# Binding a basic, loop-rich site on a RelE/StbE toxin

How does a small protein grip a surface made largely of loops and positive charges? The site on our target, a bacterial RelE/StbE family addiction module toxin, mixes arginines and a lysine with a few nonpolar side chains and a tyrosine. Its charged groups are flexible and well hydrated, so a binder must repay the cost of ordering them and displacing their water.

The target sequence is: MKIVFSEKAEKQFLKLDHPIQKQIQKFVKRLEQTKNPRETGKMLVGNLLGFWRYRVGDYRLICRIQDKELVIIVVEVGHRRKVYASR

The starting design, a helical minibinder of 91 residues, is: GRRHRERAAYIFGVAVNIAADDGLTAEEVLAEARKTEREFRRLRVSSRAKREGYGLKRYITDAANNGTLNDPAIQAEMVRRYNALVAALRQ

Predicted starting complex, target first:
């Protein structure tokens, strides 16, 4: 799977402490090698219907999985306590 | 109106996503459920939607207090109840 960060997610990622950035980069490298992107993570509902969520320590990646394109788009990166509430 | 129905679906969606997060504590889930109920009480939606929303909040609260938030059957039921709320909001 190809992993792409949206402009918003990239800005969120760049604001994180470097150790957290490294944890997420390591996770993304593993996710790129997956044959089944939904093997881990969880489907979301409500305002995030159609999004998939991955967990990296205390942080979450909110993603859209495009099966036909073999692309995972990271649309939000945030702390577990904050990431689910967006306007 | 439409804004209130959309807001109700939004705040309960957040509450369910939080309740289903393995890394959040029962206290964090309960705090969000209480916040959701306080806001929902002020929203103008149908009586059916009110019943569904308060029922979903109670379900989340019970699961948090019983320590069953991580049970897949409980999480599936939260989603089913969320979908029932959304259906009621559209009527």
């Amino acid at each position: 799977m190809k992993i792409v960060f949206s402009e918003k997610a990239e800005k969120q990622f760049l604001k994180l402490d470097h150790p957290i950035q490294k944890q997420i980069q390591k996770f993304v490298k593993r996710l790129e090698q997956t044959k089944n992107p939904r093997e881990t993570g969880k489907m979301l509902v409500g305002n995030l219907l159609g999004f998939w969520r991955y967990r990296v320590g205390d942080y979450r990646l909110i993603c859209r999985i495009q099966d036909k394109e073999l692309v995972i788009i990271v649309v939000e990166v945030g702390h577990r306590r904050k990431v689910y509430a967006s306007r | 109106g439409r804004r209130h129905r959309e807001r109700a679906a939004y705040i309960f969606g957040v509450a369910v996503n939080i309740a289903a997060d393995d890394g959040l504590t029962a206290e964090e889930v309960l705090a969000e459920a209480r916040k959701t109920e306080r806001e929902f009480r002020r929203l103008r939606v149908s009586s059916r939607a009110k019943r569904e929303g308060y029922g979903l909040k109670r379900y989340i609260t019970d699961a948090a207090n019983n320590g069953t938030l991580n049970d897949p059957a409980i999480q599936a039921e939260m989603v089913r109840r969320y979908n029932a709320l959304v259906a009621a909001l559209r009527q």

All structures and binding outcomes here are predicted, not measured. Each variant is made from, and compared with, the best design so far, called the template. Changes carry forward only when a variant becomes the template.

## Helix 1, the adjoining loop and their neighbours

The first variant combines G13D, D22I and Y82N. In the template, binder G13 on helix 1 grazes target V45, G46 and N47, loop residue D22 forms a salt bridge with target K42, and Y82 on helix 4 rests against target G46. The variant is predicted to underperform the template by a wide margin. It cannot be placed reliably on the target, and the blame cannot be divided among its changes.

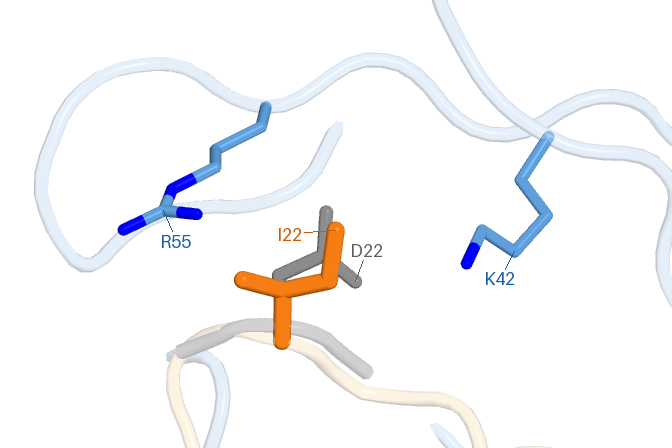
D22I, laid onto the template's pose near target K42 and R55, with the old side chain gray, the new one orange and target residues blue. Dashes in these pictures mark polar contacts in a single prediction; the text counts only contacts that most of the models share.

Next come D22W, E28Q and Y82L. Binder D22 and Y82 meet target K42 and G46, while E28 on helix 2 pairs with target R81. The thing to know about this set is that it greatly weakens the modelled interaction. No dependable binding geometry emerges. Removing acids opposite a basic surface is plausibly costly, though the altered shapes may also matter.

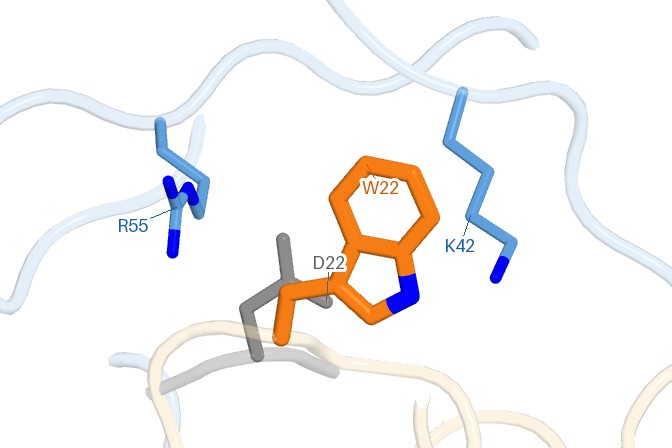
D22W with target K42 and R55.

G13N alters only the binder glycine that skims target V45, G46 and N47. What it does to predicted binding is weaken it sharply, leaving the complex poorly defined. Helix 1 probably passes too close to this target loop to accommodate a larger residue comfortably.

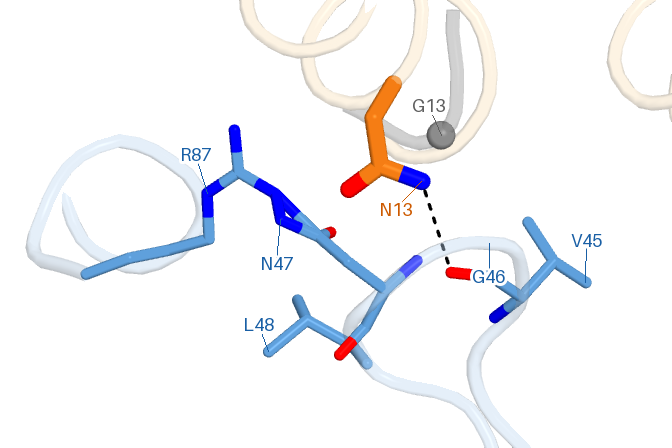
G13N with target V45, G46, N47, L48 and R87.

I18R replaces a helix 1 isoleucine that lies against target Y84. When it is introduced into the template, computed binding is essentially unchanged. The arginine still touches Y84 and adds a hydrogen bond to the backbone of target R81. That gain may be offset by bringing positive charge to a basic site. The template keeps I18.

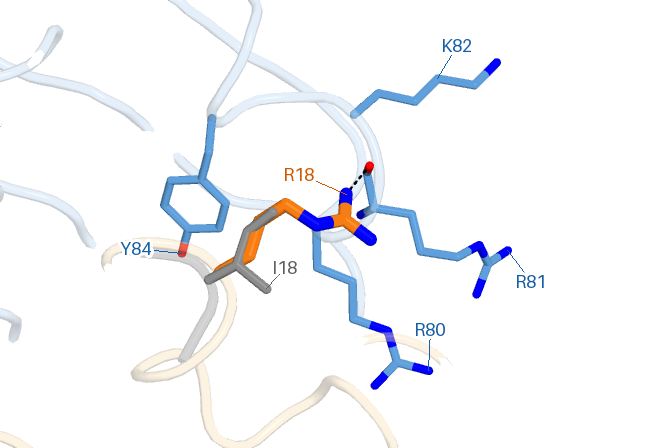
I18R with target R80, R81, K82 and Y84.

V16I, N17A and E28Q arrive together. Binder V16 touches target V45, and binder E28 pairs with target R81. N17, on helix 1, nestles among target L44, V45 and Y84 and hydrogen-bonds to the V45 backbone. This binder is expected to fall far short of the template. Its placement is uncertain. Alanine cannot make the asparagine's hydrogen bond, which makes N17A a reasonable suspect, but its effect is not isolated.

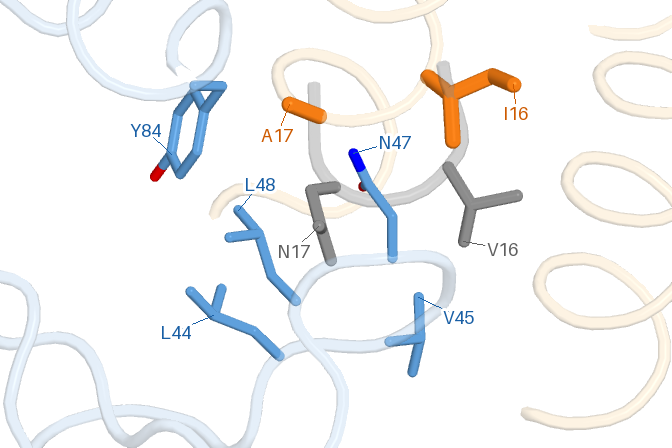
N17A and V16I with target L44, V45, N47, L48 and Y84.

Another variant carries N17R, D22I and Q75I. Binder N17 holds the backbone of target V45, while D22 and the helix 4 residue Q75 make polar contacts with target K42. The point to note is that the predicted interaction becomes much weaker. No trustworthy complex results. Lost polar partners and a bulky new cation could each contribute.

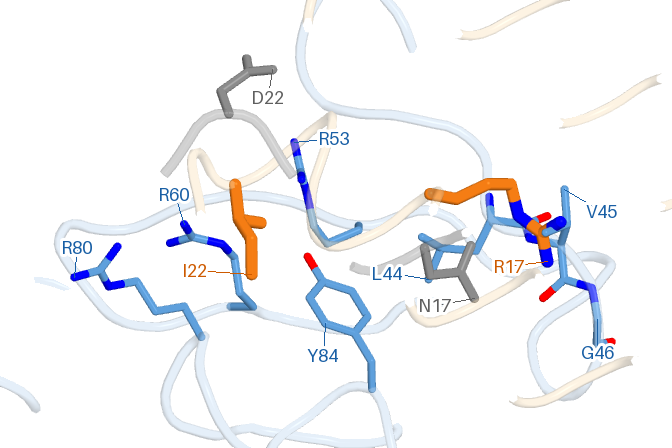
N17R and D22I, laid onto the template's pose near target L44, V45, R53, R60, R80 and Y84.

Y10L changes a helix 1 tyrosine that leans on target N47. Its effect on modelled binding is to leave it about as it is. Leucine touches N47 too, suggesting that this contact needs neither ring nor hydroxyl. The template retains Y10.

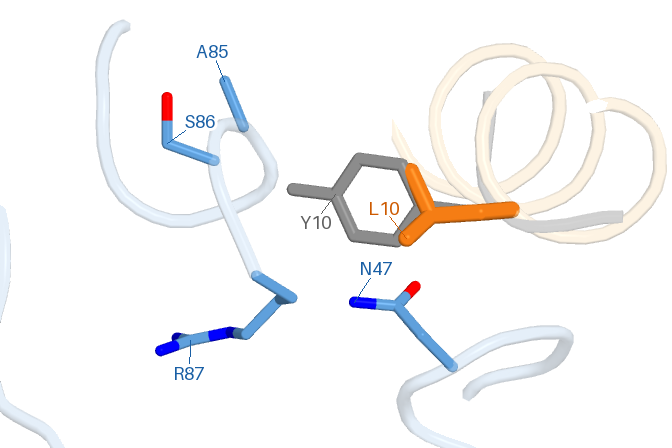
Y10L with target N47, A85, S86 and R87.

## Around target Y84 and the nearby arginines

D21E lengthens a binder loop aspartate that forms salt bridges with target R53 and R60, and both touches and hydrogen-bonds to target Y84. When it enters the template, predicted binding is severely weakened, and the binder has no well-defined position. Since the charge is preserved, the likely problem is reach: an extra methylene would displace the carboxylate from its partners.

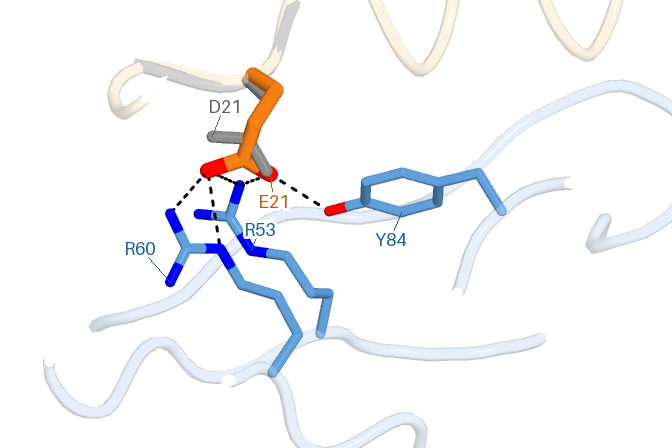
D21E with target R53, R60 and Y84.

D21S puts a small, neutral residue in place of the same aspartate, amid target R53, R60 and Y84. The binder with this change is predicted to underperform the template. It too lacks a reliable placement, although the loss is smaller than with glutamate. Serine cannot form salt bridges, but may at least avoid crowding the site.

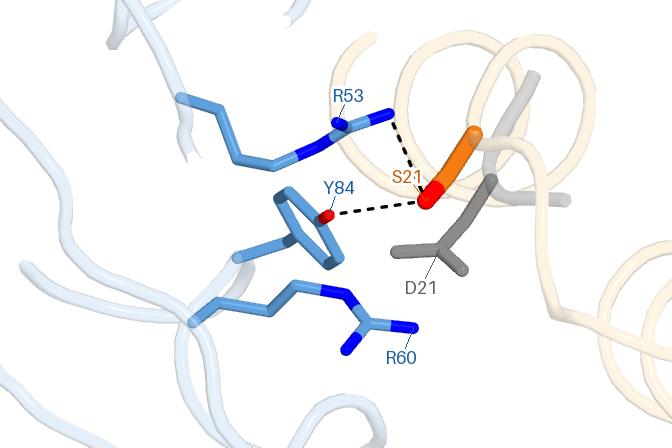
D21S with target R53, R60 and Y84.

V14I enlarges a helix 1 valine in contact with target Y84 and A85. The thing to know here is that the computed interaction stays much the same. Isoleucine touches A85 but not Y84, and binder D21 gains a backbone hydrogen bond to target R53. These small shifts may balance out, and V14 stays.

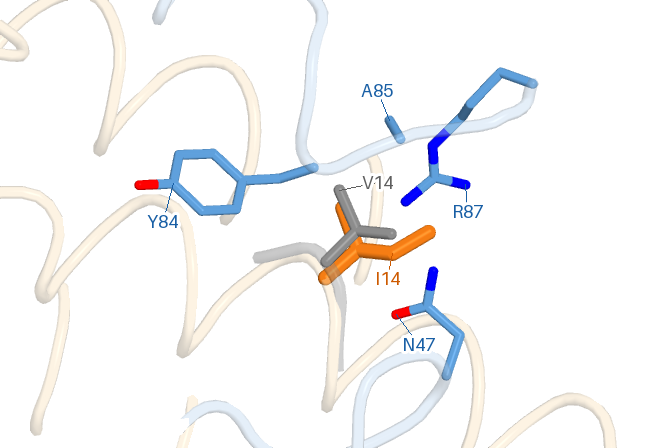
V14I with target N47, Y84, A85 and R87.

L24F changes a binder loop leucine that rests on target R80. What it does to predicted binding is strengthen it. Phenylalanine reaches both R80 and Y84 of the target, although binder D22 loses its salt bridge to target K42. A flat aromatic ring suits arginine and tyrosine neighbours alike, which probably explains the gain. This variant becomes the template.

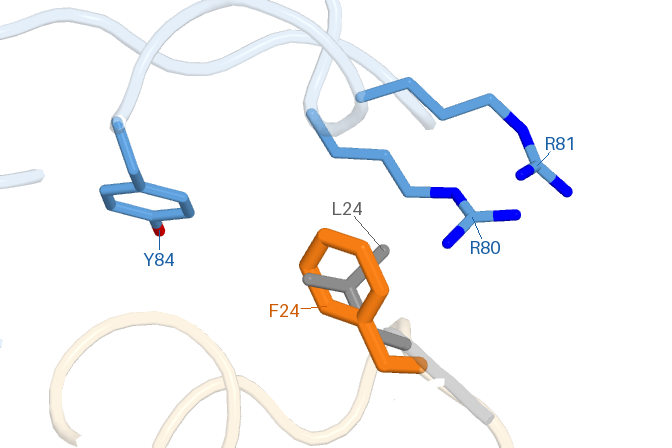
L24F with target R80, R81 and Y84.

## Where the backbones approach

G13Y places an aromatic ring at the helix 1 glycine, which now brushes target V45 and G46. When it is introduced, modelled binding is greatly weakened. The tyrosine does lie against both residues, but its neighbours rearrange. Binder Y10 trades target N47 for a hydrogen bond to the A85 backbone, binder N17 shifts from target L44 to V45, and binder V14 loses target A85. As with asparagine, the likely trouble is space, with the side chain nudging the helix out of its seat.

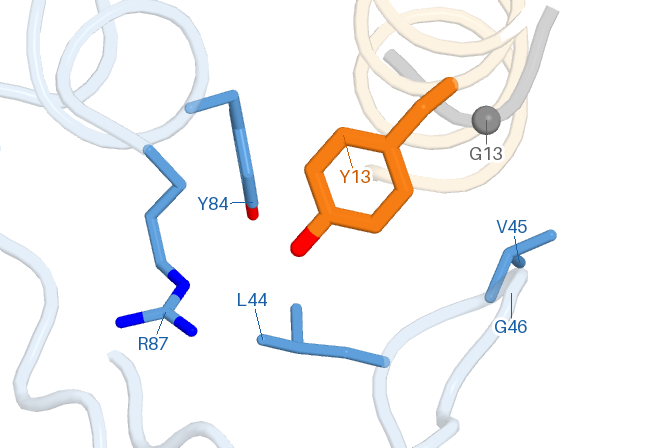
G13Y with target L44, V45, G46, Y84 and R87.

G23Q, E28Q and Y82L are tried together. The backbone of binder loop residue G23 hydrogen-bonds to target R80, binder E28 now pairs with target R80 and R81, and binder Y82 covers target V45 and G46. This binder is expected to underperform the template.

Its Q23 keeps the backbone bond, touches target R55 and R80, and hydrogen-bonds to target R60. However, binder Q28 scarcely reaches its arginines, and L82 retains only target V45. Binder Y10 and V14 gain hydrogen bonds to target A85 and N47, respectively, while V14 leaves target Y84. The lost salt bridges may outweigh the additions, though no change is tested alone.

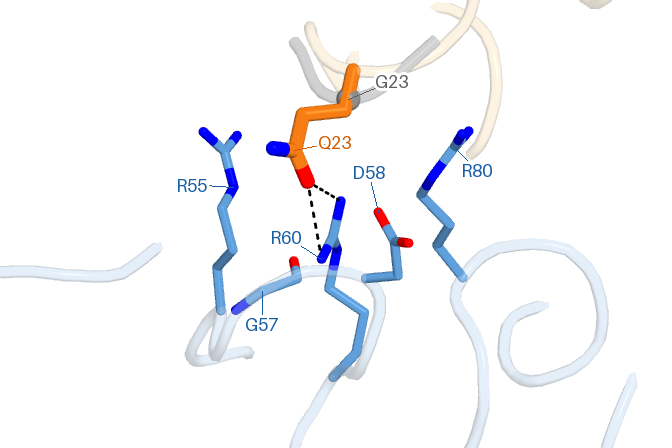
G23Q with target R55, G57, D58, R60 and R80.

A20Q extends a helix 1 alanine whose backbone hydrogen-bonds to target K42. The thing to know about this change is that it strengthens the predicted interaction. The glutamine makes only glancing contact with target K42 and M43, while binder Y10 gains a hydrogen bond to the backbone of target A85 and binder V14 loses touch with that alanine. These contacts do not readily explain the gain. A20Q joins L24F in the template.

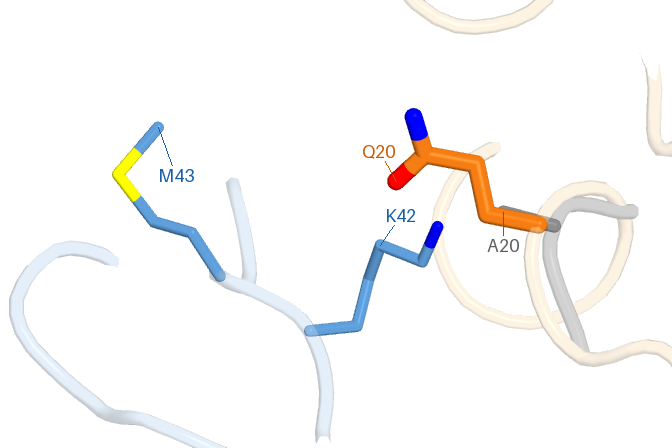
A20Q with target K42 and M43.

## The binder loop opposite the target's strands

D22P, N66Q and I74T come as a set. Binder D22 now forms a salt bridge with target R55, whereas N66 on helix 3 and I74 on helix 4 have no persistent target contact. What the set does to computed binding is strengthen it. Proline lies against R55, and the other two positions still make no lasting contact. Proline's restricted backbone may steady the loop, though this variant alone cannot assign credit. All three changes enter the template.

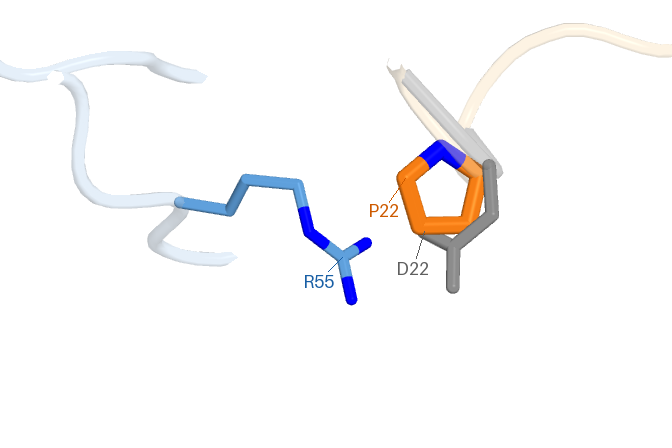
D22P with target R55.

P22D reverts only the binder proline that touches target R55. When it is introduced, predicted binding is weakened, even though the salt bridge with R55 returns. Proline itself therefore contributes in this background, perhaps because a preorganized loop is worth more than a charge pair that competes with water. P22 stays.

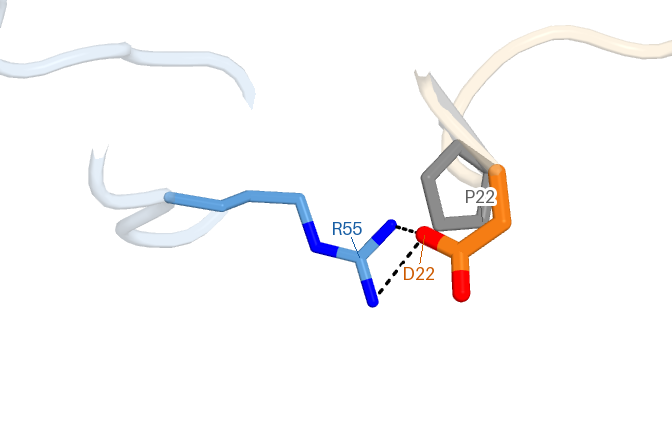
P22D with target R55.

G23Y replaces the binder glycine whose backbone bonds to target R80. The resulting binder is predicted to trail the template badly, and it finds no convincing position on the target. The loop may need glycine's flexibility or lack room for a ring. Either reading fits the milder loss in the variant containing G23Q.

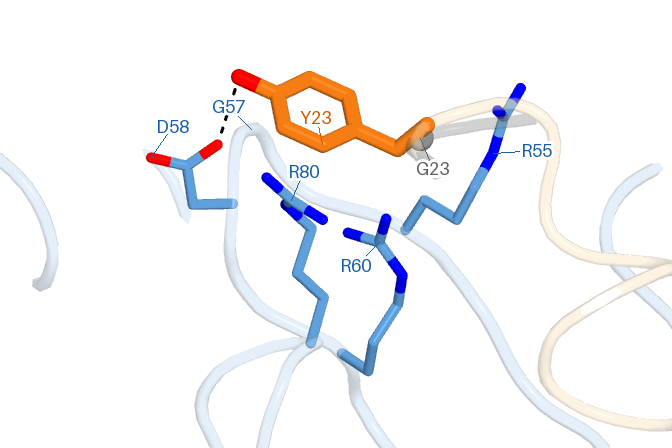
G23Y with target R55, G57, D58, R60 and R80.

V14I, D21K and E28D alter binder residues that contact, respectively, target Y84, the target cluster of R53, R60 and Y84, and target R80 and R81. The point to note is that the modelled interaction weakens drastically. No reliable arrangement is found. Lysine facing arginines is the likeliest cause, since V14I alone is tolerated in an earlier template, but the shorter acid at binder position 28 may contribute.

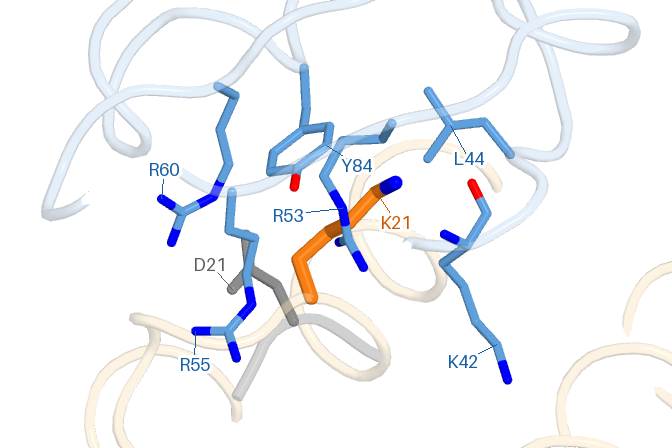
D21K, laid onto the template's pose near target K42, L44, R53, R55, R60 and Y84.

## The interface as a whole

The best design carries A20Q, D22P, L24F, N66Q and I74T. It is predicted to bind far better than the starting design, and its interface is modelled with confidence.

Its sequence is: GRRHRERAAYIFGVAVNIAQDPGFTAEEVLAEARKTEREFRRLRVSSRAKREGYGLKRYITDAANQGTLNDPATQAEMVRRYNALVAALRQ

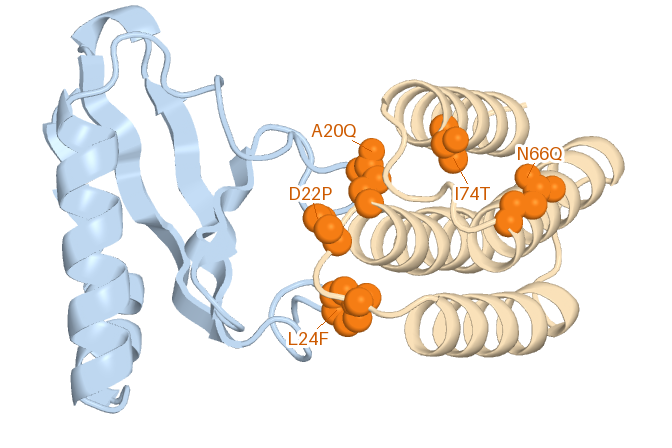
The final complex, with the target pale blue, the binder pale orange and side chains that differ from the start as orange spheres.

The predictions favor a binder built around the loop after helix 1. They call for aspartate at 21 to meet target R53, R60 and Y84, proline at 22 against target R55, glycine at 23 beside target R80, and phenylalanine at 24 spanning target R80 and Y84. On helix 1 they favor glycine at 13 and glutamine at 20, next to target K42, while tolerating Y10L, V14I and I18R individually.

Binder N17 at the target V45 backbone, E28 opposite target R80 and R81, Q75 at target K42, and V16 and Y82 around target V45 also appear worth keeping, though that evidence comes only from combined changes. The predictions argue against enlarging binder G13, putting a bulky ring at 23, or altering the length or charge of D21. On this basic surface, they favor an acid placed precisely among the arginines, with close-fitting neutral residues around it.